# Designing a minibinder against a DUF1203 domain-containing protein

The target is a DUF1203 domain-containing protein from Alphaproteobacteria.

Target sequence: MTYRITGLHPSIVLPYRGLDDLALRTFGACRIIADNTPGYPCRITLEDAQPGEPLILFHHLSHDVSTPFRNSFAIFAREHADRAAEWHDAIPPVMQIRTLGLKGYDAQGMMIDARLSSAGEADSSIRVLFANPAIAYIHAHNAAPGCFAAAILRDEPAIRPISSPSS

Starting minibinder sequence: SRREAEREVRRVFREYAKKNGDKANMKDFLEFFKKQSPGFDVKDRDVSDALLKVFMELQVEEYDKKQ

Modelled complex:
């Protein structure tokens, strides 16, 4: 069994790019300048932003399903991100160093299992969850703030969506 | 309503995109939309959500065509 982890599509940040603070507030968003690293993980590139780099903090529907587990929350994206990350059977460093809540969903988007993954334990935790064939996909959330970090999919042939159901 | 806002935003964005092509950006589109549809307040949540949704959808289409 292998898995893949992909960043969100770059188009999610494009509406905000280059907007001034007033226009950003119109859309319920704001710009944050990264003041250190790590600390500002981008959901598109799956990399921490560099100090001095602008990010957009905005509302994102990460789990767009009809079940009670529909989920939306604030996320960061580097303002100038232009390519979604793709990781095959490996953990991005941005996730490897963090404590994650891993939520296992069936094909209908019902949560059927979850694990807390300490820093360095994400690979083994993902494999434990995917040992249950009823788990179709996993969403990782940063444990303390609760925000969506990434979708984790079983490594399967073409035509699957970029991520589990999302905006 | 959200549906009314989305319908109008889609209509206006298609006109805007024809004139601007690959140079479409939200700042200029906001100004164009305000002029074209003065009955829709961009501070209204239904309108701002529609603007974001439509802009993202059409940018995804443009991005995928370039792949």
């Amino acid at each position: 069994m292998t898995y893949r982890i992909t960043g969100l599509h770059p188009s999610i940040v494009l509406p905000y790019r280059g907007l001034d603070d007033l226009a950003l507030r119109t859309f319920g968003a704001c710009r944050i300048i990264a003041d250190n690293t790590p600390g500002y993980p981008c959901r598109i590139t799956l990399e921490d932003a560099q100090p001095g780099e602008p990010l957009i903090l905005f509302h994102h529907l990460s789990h767009d399903v009809s079940t009670p587990f529909r989920n939306s929350f604030a996320i960061f994206a580097r303002e100038h991100a232009d390519r979604a990350a793709e990781w095959h059977d490996a953990i991005p460093p941005v996730m490897q160093i963090r404590t994650l809540g891993l939520k296992g969903y069936d094909a209908q988007g019902m949560m059927i299992d979850a694990r807390l993954s300490s820093a360095g334990e994400a690979d083994s935790s993902i494999r434990v969850l995917f040992a249950n064939p009823a788990i179709a996909y996993i969403h990782a959330h940063n444990a303390a703030p609760g925000c969506f970090a990434a979708a984790i999919l079983r490594d399967e042939p073409a035509i699957r969506p970029i991520s589990s159901p999302s905006s | 309503s959200r549906r009314e806002a989305e319908r109008e935003v889609r209509r206006v964005f298609r006109e805007y995109a024809k004139k601007n092509g690959d140079k479409a950006n939200m700042k200029d589109f906001l100004e164009f939309f305000k002029k074209q549809s003065p009955g829709f307040d961009v501070k209204d949540r239904d309108v701002s959500d529609a603007l974001l949704k439509v802009f993202m959808e059409l940018q995804v289409e443009e991005y995928d065509k370039k792949q």

Every structure and outcome here comes from computational prediction, and none has been measured.

## The binder's helices and a neighboring loop

What happens when the binder takes D22E in a loop and F29L in helix 2, where neither original residue keeps steady contact with the target? The pair is computed to be favorable, and both mutations carry forward in the current lead. The new side chains also make no steady contact. Elsewhere, binder S48 gains packing against target T26, while binder Y63 loses target P10. Any benefit is probably indirect.

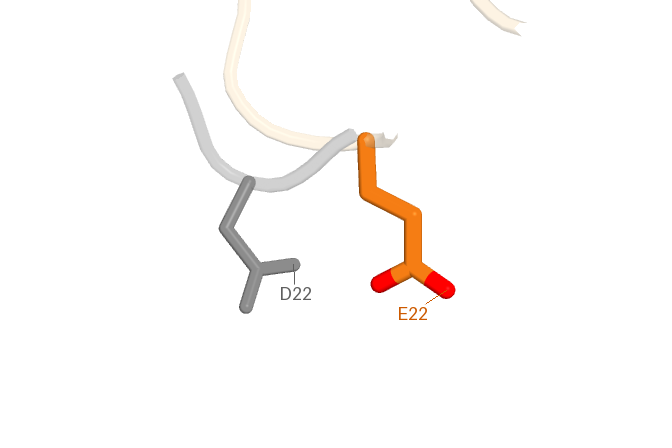
D22E, with the old binder overlaid on the new pose, the old side chain gray and the new one orange; target residues, otherwise blue, are too distant to appear. Throughout, dashed lines are the polar contacts of just the one model drawn; a bond that most other predictions lack is treated as absent in the text.

Can helix 3 accept L52M, F55M and Y63A together? Binder L52 rests against target P15, Y16 and F27, binder F55 covers target L14 and P15, and binder Y63 grazes target H9. This candidate is computed to be strongly unfavorable, and no reliable pose emerges. Losing two aromatic rings may remove useful surface, though no single mutation can be blamed.

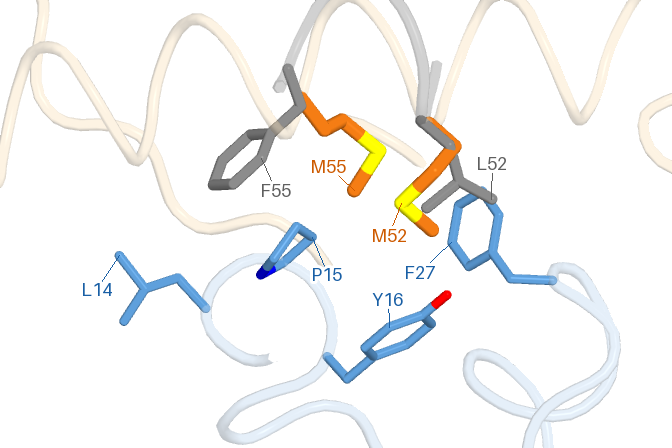
L52M and F55M beside target L14, P15, Y16 and F27.

How about L51V and Y63H, which shrink a binder leucine lying against target F27 and the tyrosine skimming target H9? The result is computed to be unfavorable. Both new residues keep those partners, but binder S48 loses target T26 and binder Q59 loses target L14. Valine suits helices less well than leucine and might subtly alter how helix 3 sits.

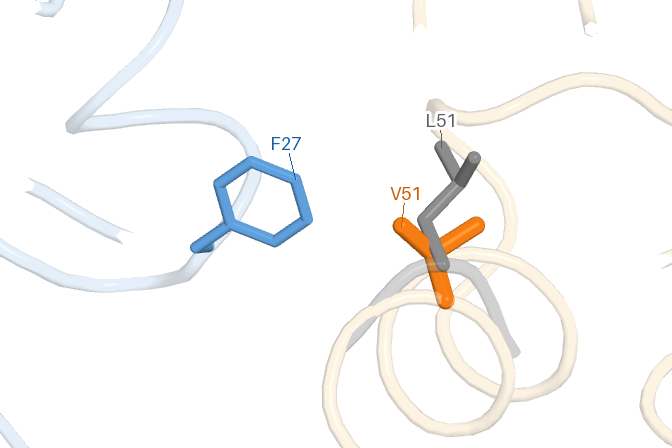
L51V beside target F27.

Does helix 2 tolerate K27R and L30I? Binder K27 brushes target G18 and L19, and binder L30 leans on target F27. Conservative as they look, the mutations are computed to be highly unfavorable, leaving the binder's placement uncertain. Isoleucine branches close to the backbone and may fit poorly here, but arginine's part cannot be separated out.

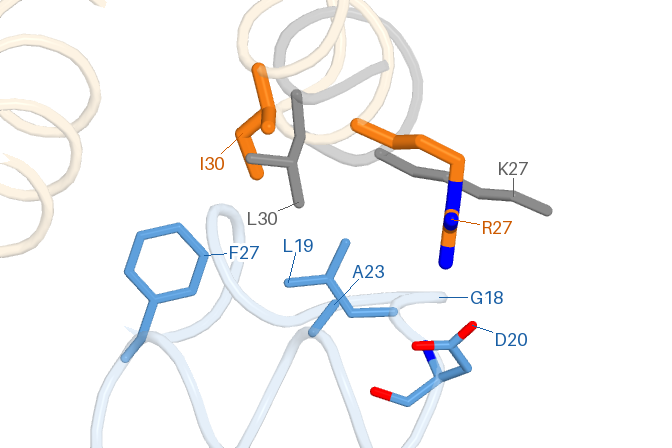
L30I and K27R near target G18, L19, D20, A23 and F27.

What if S48I enlarges the binder serine touching target T26 and F27, while F55Y adds a hydroxyl to the ring over target L14 and P15? This combination is computed to be unfavorable. Both positions keep their partners. Binder K27 gains a salt bridge to target D20 and binder V60 picks up target H9 and S11, while binder V42 loses target T26. These contacts do not explain the decline, and they show that a new salt bridge need not mean a better design.

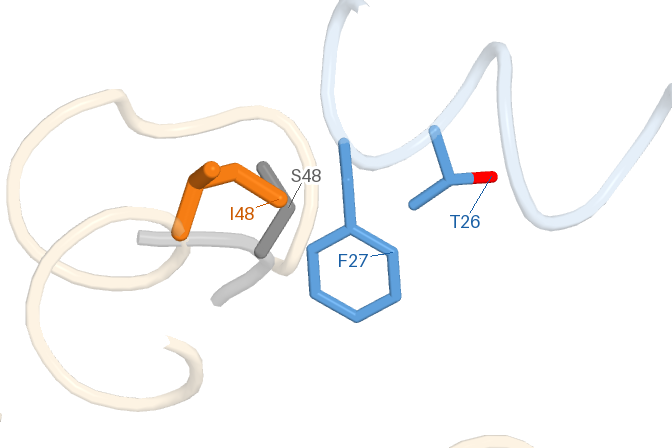
S48I beside target T26 and F27.

## The surface around target P15, Y16 and F27

Suppose F55Y comes with L52F instead: how does the binder fare with new side chains over target L14 and P15, and in leucine's place against P15, Y16 and F27? The change is computed to be very unfavorable, with no dependable pose. Since the previous candidate holds a pose with Y55, suspicion falls on the rigid ring at 52 or on crowding between the two rings.

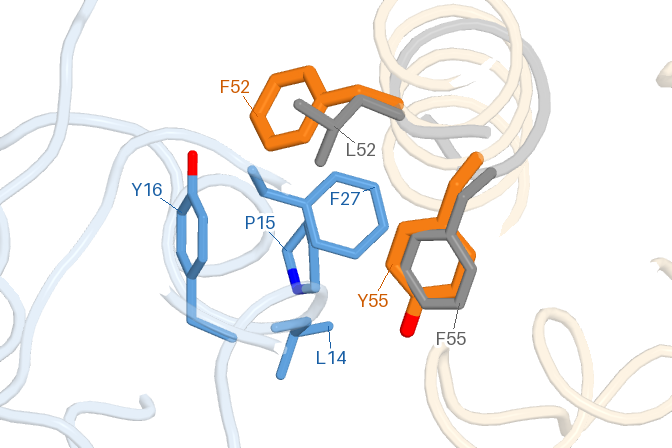
L52F and F55Y beside target L14, P15, Y16 and F27.

Would M26T and L52I suit this patch? Binder M26, in helix 2, spans target P15, L19 and F27, and binder L52 shares P15 and F27 with it. The pair is computed to be sharply unfavorable, and the model cannot place the binder with confidence. Threonine lacks methionine's reach, and both replacements branch near the backbone, so they may fill this nonpolar space poorly.

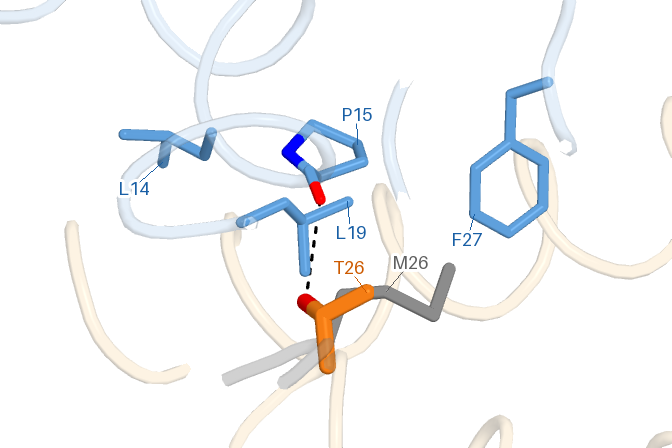
M26T near target L14, P15, L19 and F27.

And if the same two binder residues, both lying against target P15 and F27, change by M26H and L52M? Again the candidate is computed to be strongly unfavorable, without a trustworthy pose. Histidine's polar ring could be a poor substitute for a flexible, oily chain. L52M has so far appeared only alongside other mutations, so its own effect remains open.

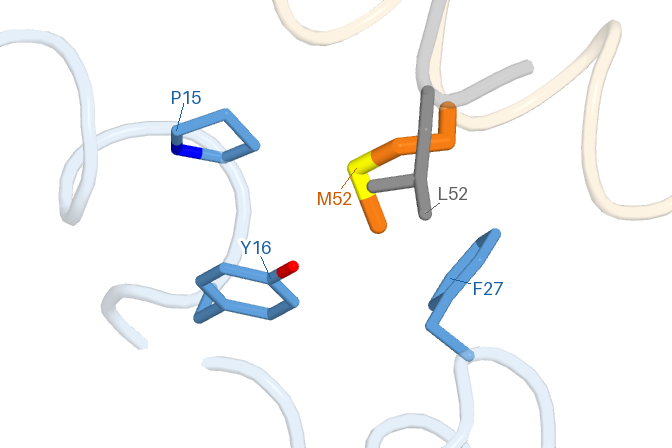
L52M beside target P15, Y16 and F27.

What does L52M do in the company of Q59I and Y63E? Here the outgoing binder residues are the leucine on target P15, Y16 and F27, the glutamine on target L14, and the tyrosine at the edge of target H9. The trio is computed to be favorable, and this candidate becomes the current lead. Each position keeps its partners, with E63 still only grazing H9. Isoleucine plausibly offers L14 a better nonpolar match, though the credit cannot be divided. Methionine evidently can work at 52, which points to the accompanying mutations in its earlier setbacks.

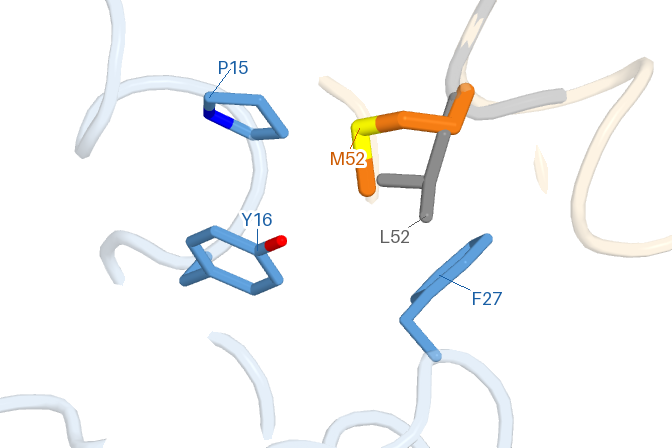
L52M shown with target P15, Y16 and F27.

Can the binder take M52K, F55Q and I59L, where M52 meets target P15, Y16 and F27, F55 meets P15, and I59 meets L14? These mutations are computed to be heavily unfavorable, and no convincing pose remains. A likely cause is that lysine and glutamine bring charged and polar groups to a largely nonpolar patch, which offers little to replace the water they must shed.

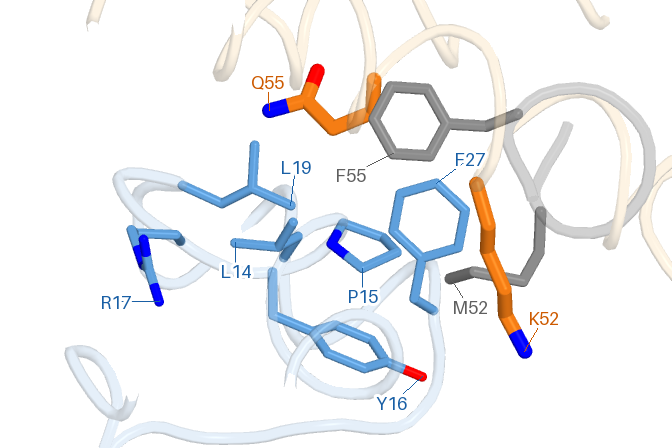
M52K and F55Q near target L14, P15, Y16, R17, L19 and F27.

What follows from K27I, L30M and M56R? Binder K27 has only glancing contact with target G18 and L19, binder L30 touches target F27, and binder M56 touches target P15. Together they are computed to be unfavorable. Yet I27 now presses on target L19, M30 spreads across target A23, T26 and F27, and R56 keeps P15 while hydrogen bonding to the backbone of target I12. Binder I59 also reaches P15. The richer contacts leave the decline unexplained.

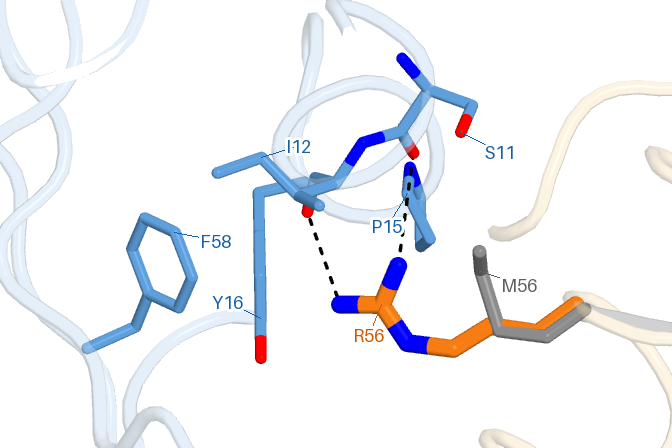
M56R near target S11, I12, P15, Y16 and F58.

## Helix 3 and its neighbors

Is valine enough, through M52V and F55V, to replace the binder methionine on target P15, Y16 and F27 and the phenylalanine on P15? The double change is computed to be markedly unfavorable, and the pose becomes unreliable. Valine is nonpolar but short, so it probably leaves gaps, and two valines may also weaken the helix.

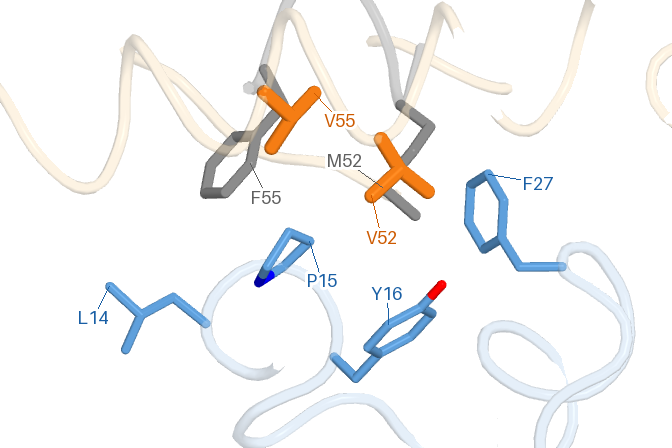
M52V and F55V beside target L14, P15, Y16 and F27.

How do L51M, F55W and E63D fare, given that binder L51 contacts target F27, binder F55 contacts target P15, and binder E63 just reaches target H9? The set is computed to be very unfavorable, with no credible placement of the binder. Tryptophan may be too broad for the space beside P15, although the other two mutations could contribute.

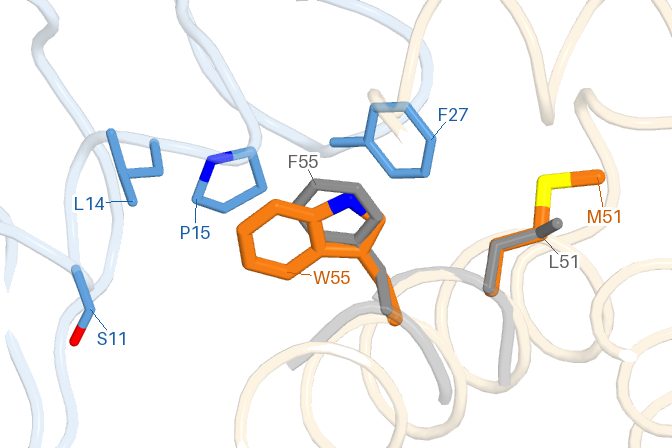
F55W and L51M near target S11, L14, P15 and F27.

What about M26W and M52W, replacing the binder methionines that share target P15 and F27 and extend to L19 and Y16, respectively? This candidate is computed to be severely unfavorable and yields no secure pose. Methionine can bend to fit a surface, whereas two large, rigid rings probably compete for the same room.

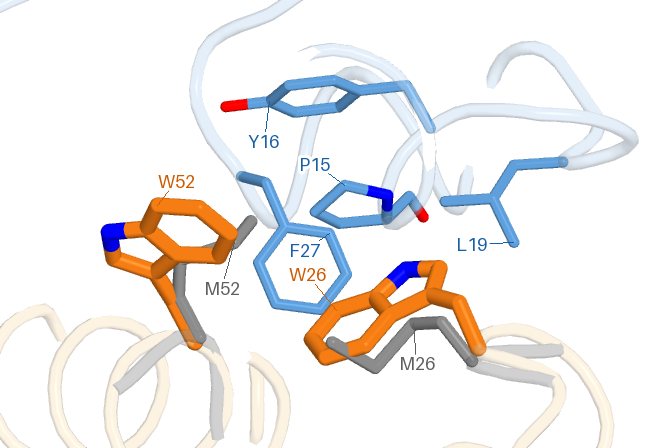
M52W and M26W, overlaid on the earlier design's pose, near target P15, Y16, L19 and F27.

What happens with the smaller side chains of M52A and M56V, when binder M52 touches target P15, Y16 and F27 and binder M56 touches P15? The outcome is computed to be strongly unfavorable, though a pose survives. A52 keeps P15 and F27 but loses Y16, while V56 keeps P15 and adds target S11. The lost contact suggests that position 52 needs enough length to reach Y16, but valine may share the blame.

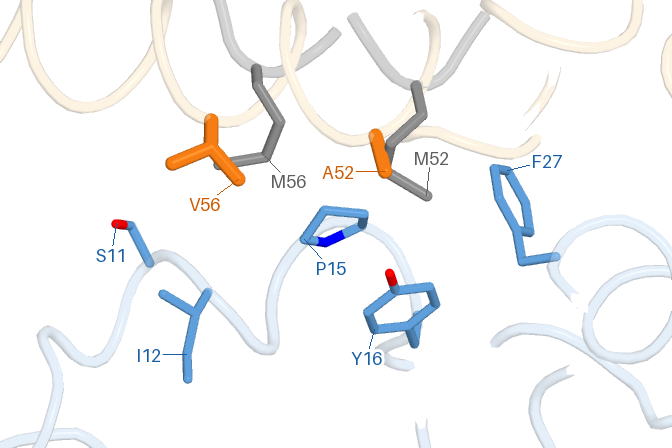
M52A and M56V near target S11, I12, P15, Y16 and F27.

Does helix 3 suit L51F, F55Y and E63Q, at the binder residues that touch target F27, touch P15 and graze H9, respectively? The combination is computed to be highly unfavorable, and its pose is unresolved. A ring at 51 might crowd target F27. Every candidate carrying F55Y has also fallen behind, although that mutation never appears alone.

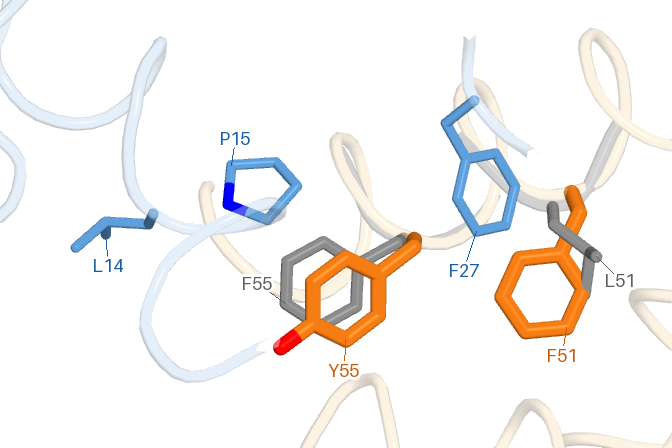
F55Y and L51F beside target L14, P15 and F27.

## The rim of the interface

What comes of N25T, at a binder loop residue with no steady target contact, together with M56K, at the binder methionine on target P15? The pair is computed to be favorable, and both mutations enter the current lead. T25 makes no steady contact, K56 keeps P15, and binder I59 now touches P15 too. Lysine may lay its carbon chain against the proline while leaving its charge in water. Arginine could do likewise, however, and its candidate fell behind with different companion mutations, so the source of the gain is uncertain.

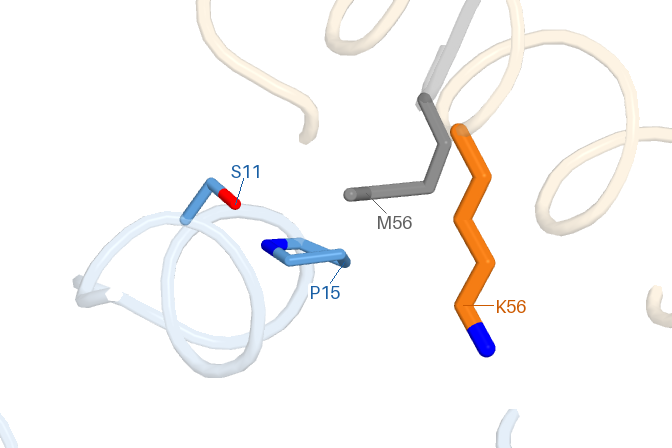
M56K beside target S11 and P15.

Do F40W in a binder loop and L58H in helix 3 matter, when neither original residue has steady contact with the target? The change is computed to be roughly neutral, and the current lead stays as it is. Neither replacement gains a steady contact, which probably explains the lack of effect.

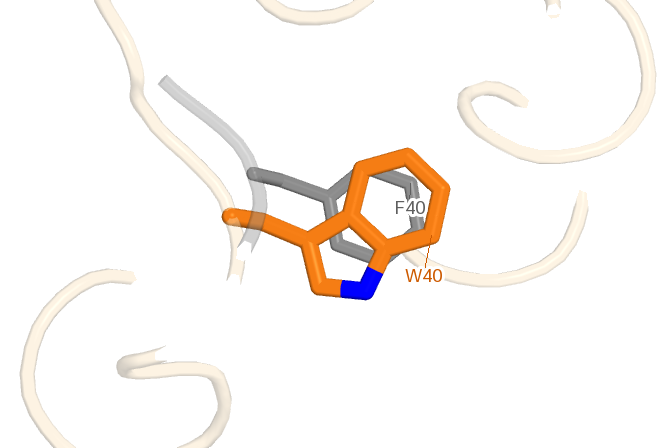
F40W, with no target residue near enough to be drawn.

## What the target wants from a binder

The best design overall carries D22E, N25T, F29L, L52M, M56K, Q59I and Y63E. It is computed to be far more favorable than the start, and its interface is predicted with confidence.

Final sequence: SRREAEREVRRVFREYAKKNGEKATMKDLLEFFKKQSPGFDVKDRDVSDALMKVFKELIVEEEDKKQ

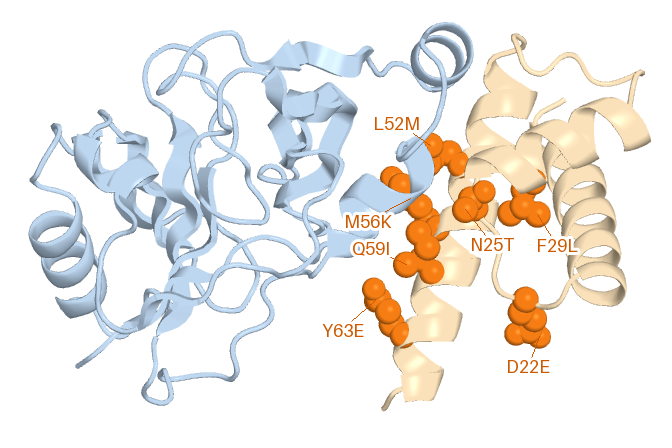
The final complex, with the target pale blue, the binder pale orange and the side chains that differ from the start as orange spheres.

The predictions favor a closely fitted nonpolar surface over target L14, P15, Y16, L19 and F27. At its center are binder M26, spanning P15, L19 and F27, and a methionine or leucine at binder position 52, reaching P15, Y16 and F27. Binder F55 and I59 cover L14 and P15, while binder L30, S48 and L51 gather around F27. Every candidate that changes binder position 26, 30, 48, 51 or 55 falls behind, so keeping those residues is the safer choice, although none is changed alone.

Toward the rim, the predictions allow charge. Binder K56 lies against target P15, and binder E63 hydrogen bonds to target H9 in the final model, though earlier models show only a light touch.

The predictions disfavor combinations that put short, polar or oversized side chains at binder positions 26, 52 and 55, or a branch near the backbone at 26, 30, 51, 52 or 55. They also give no assured reward for an extra salt bridge or hydrogen bond. What they favor most consistently is preserving the fit around target P15 and F27 while adjusting the residues around it.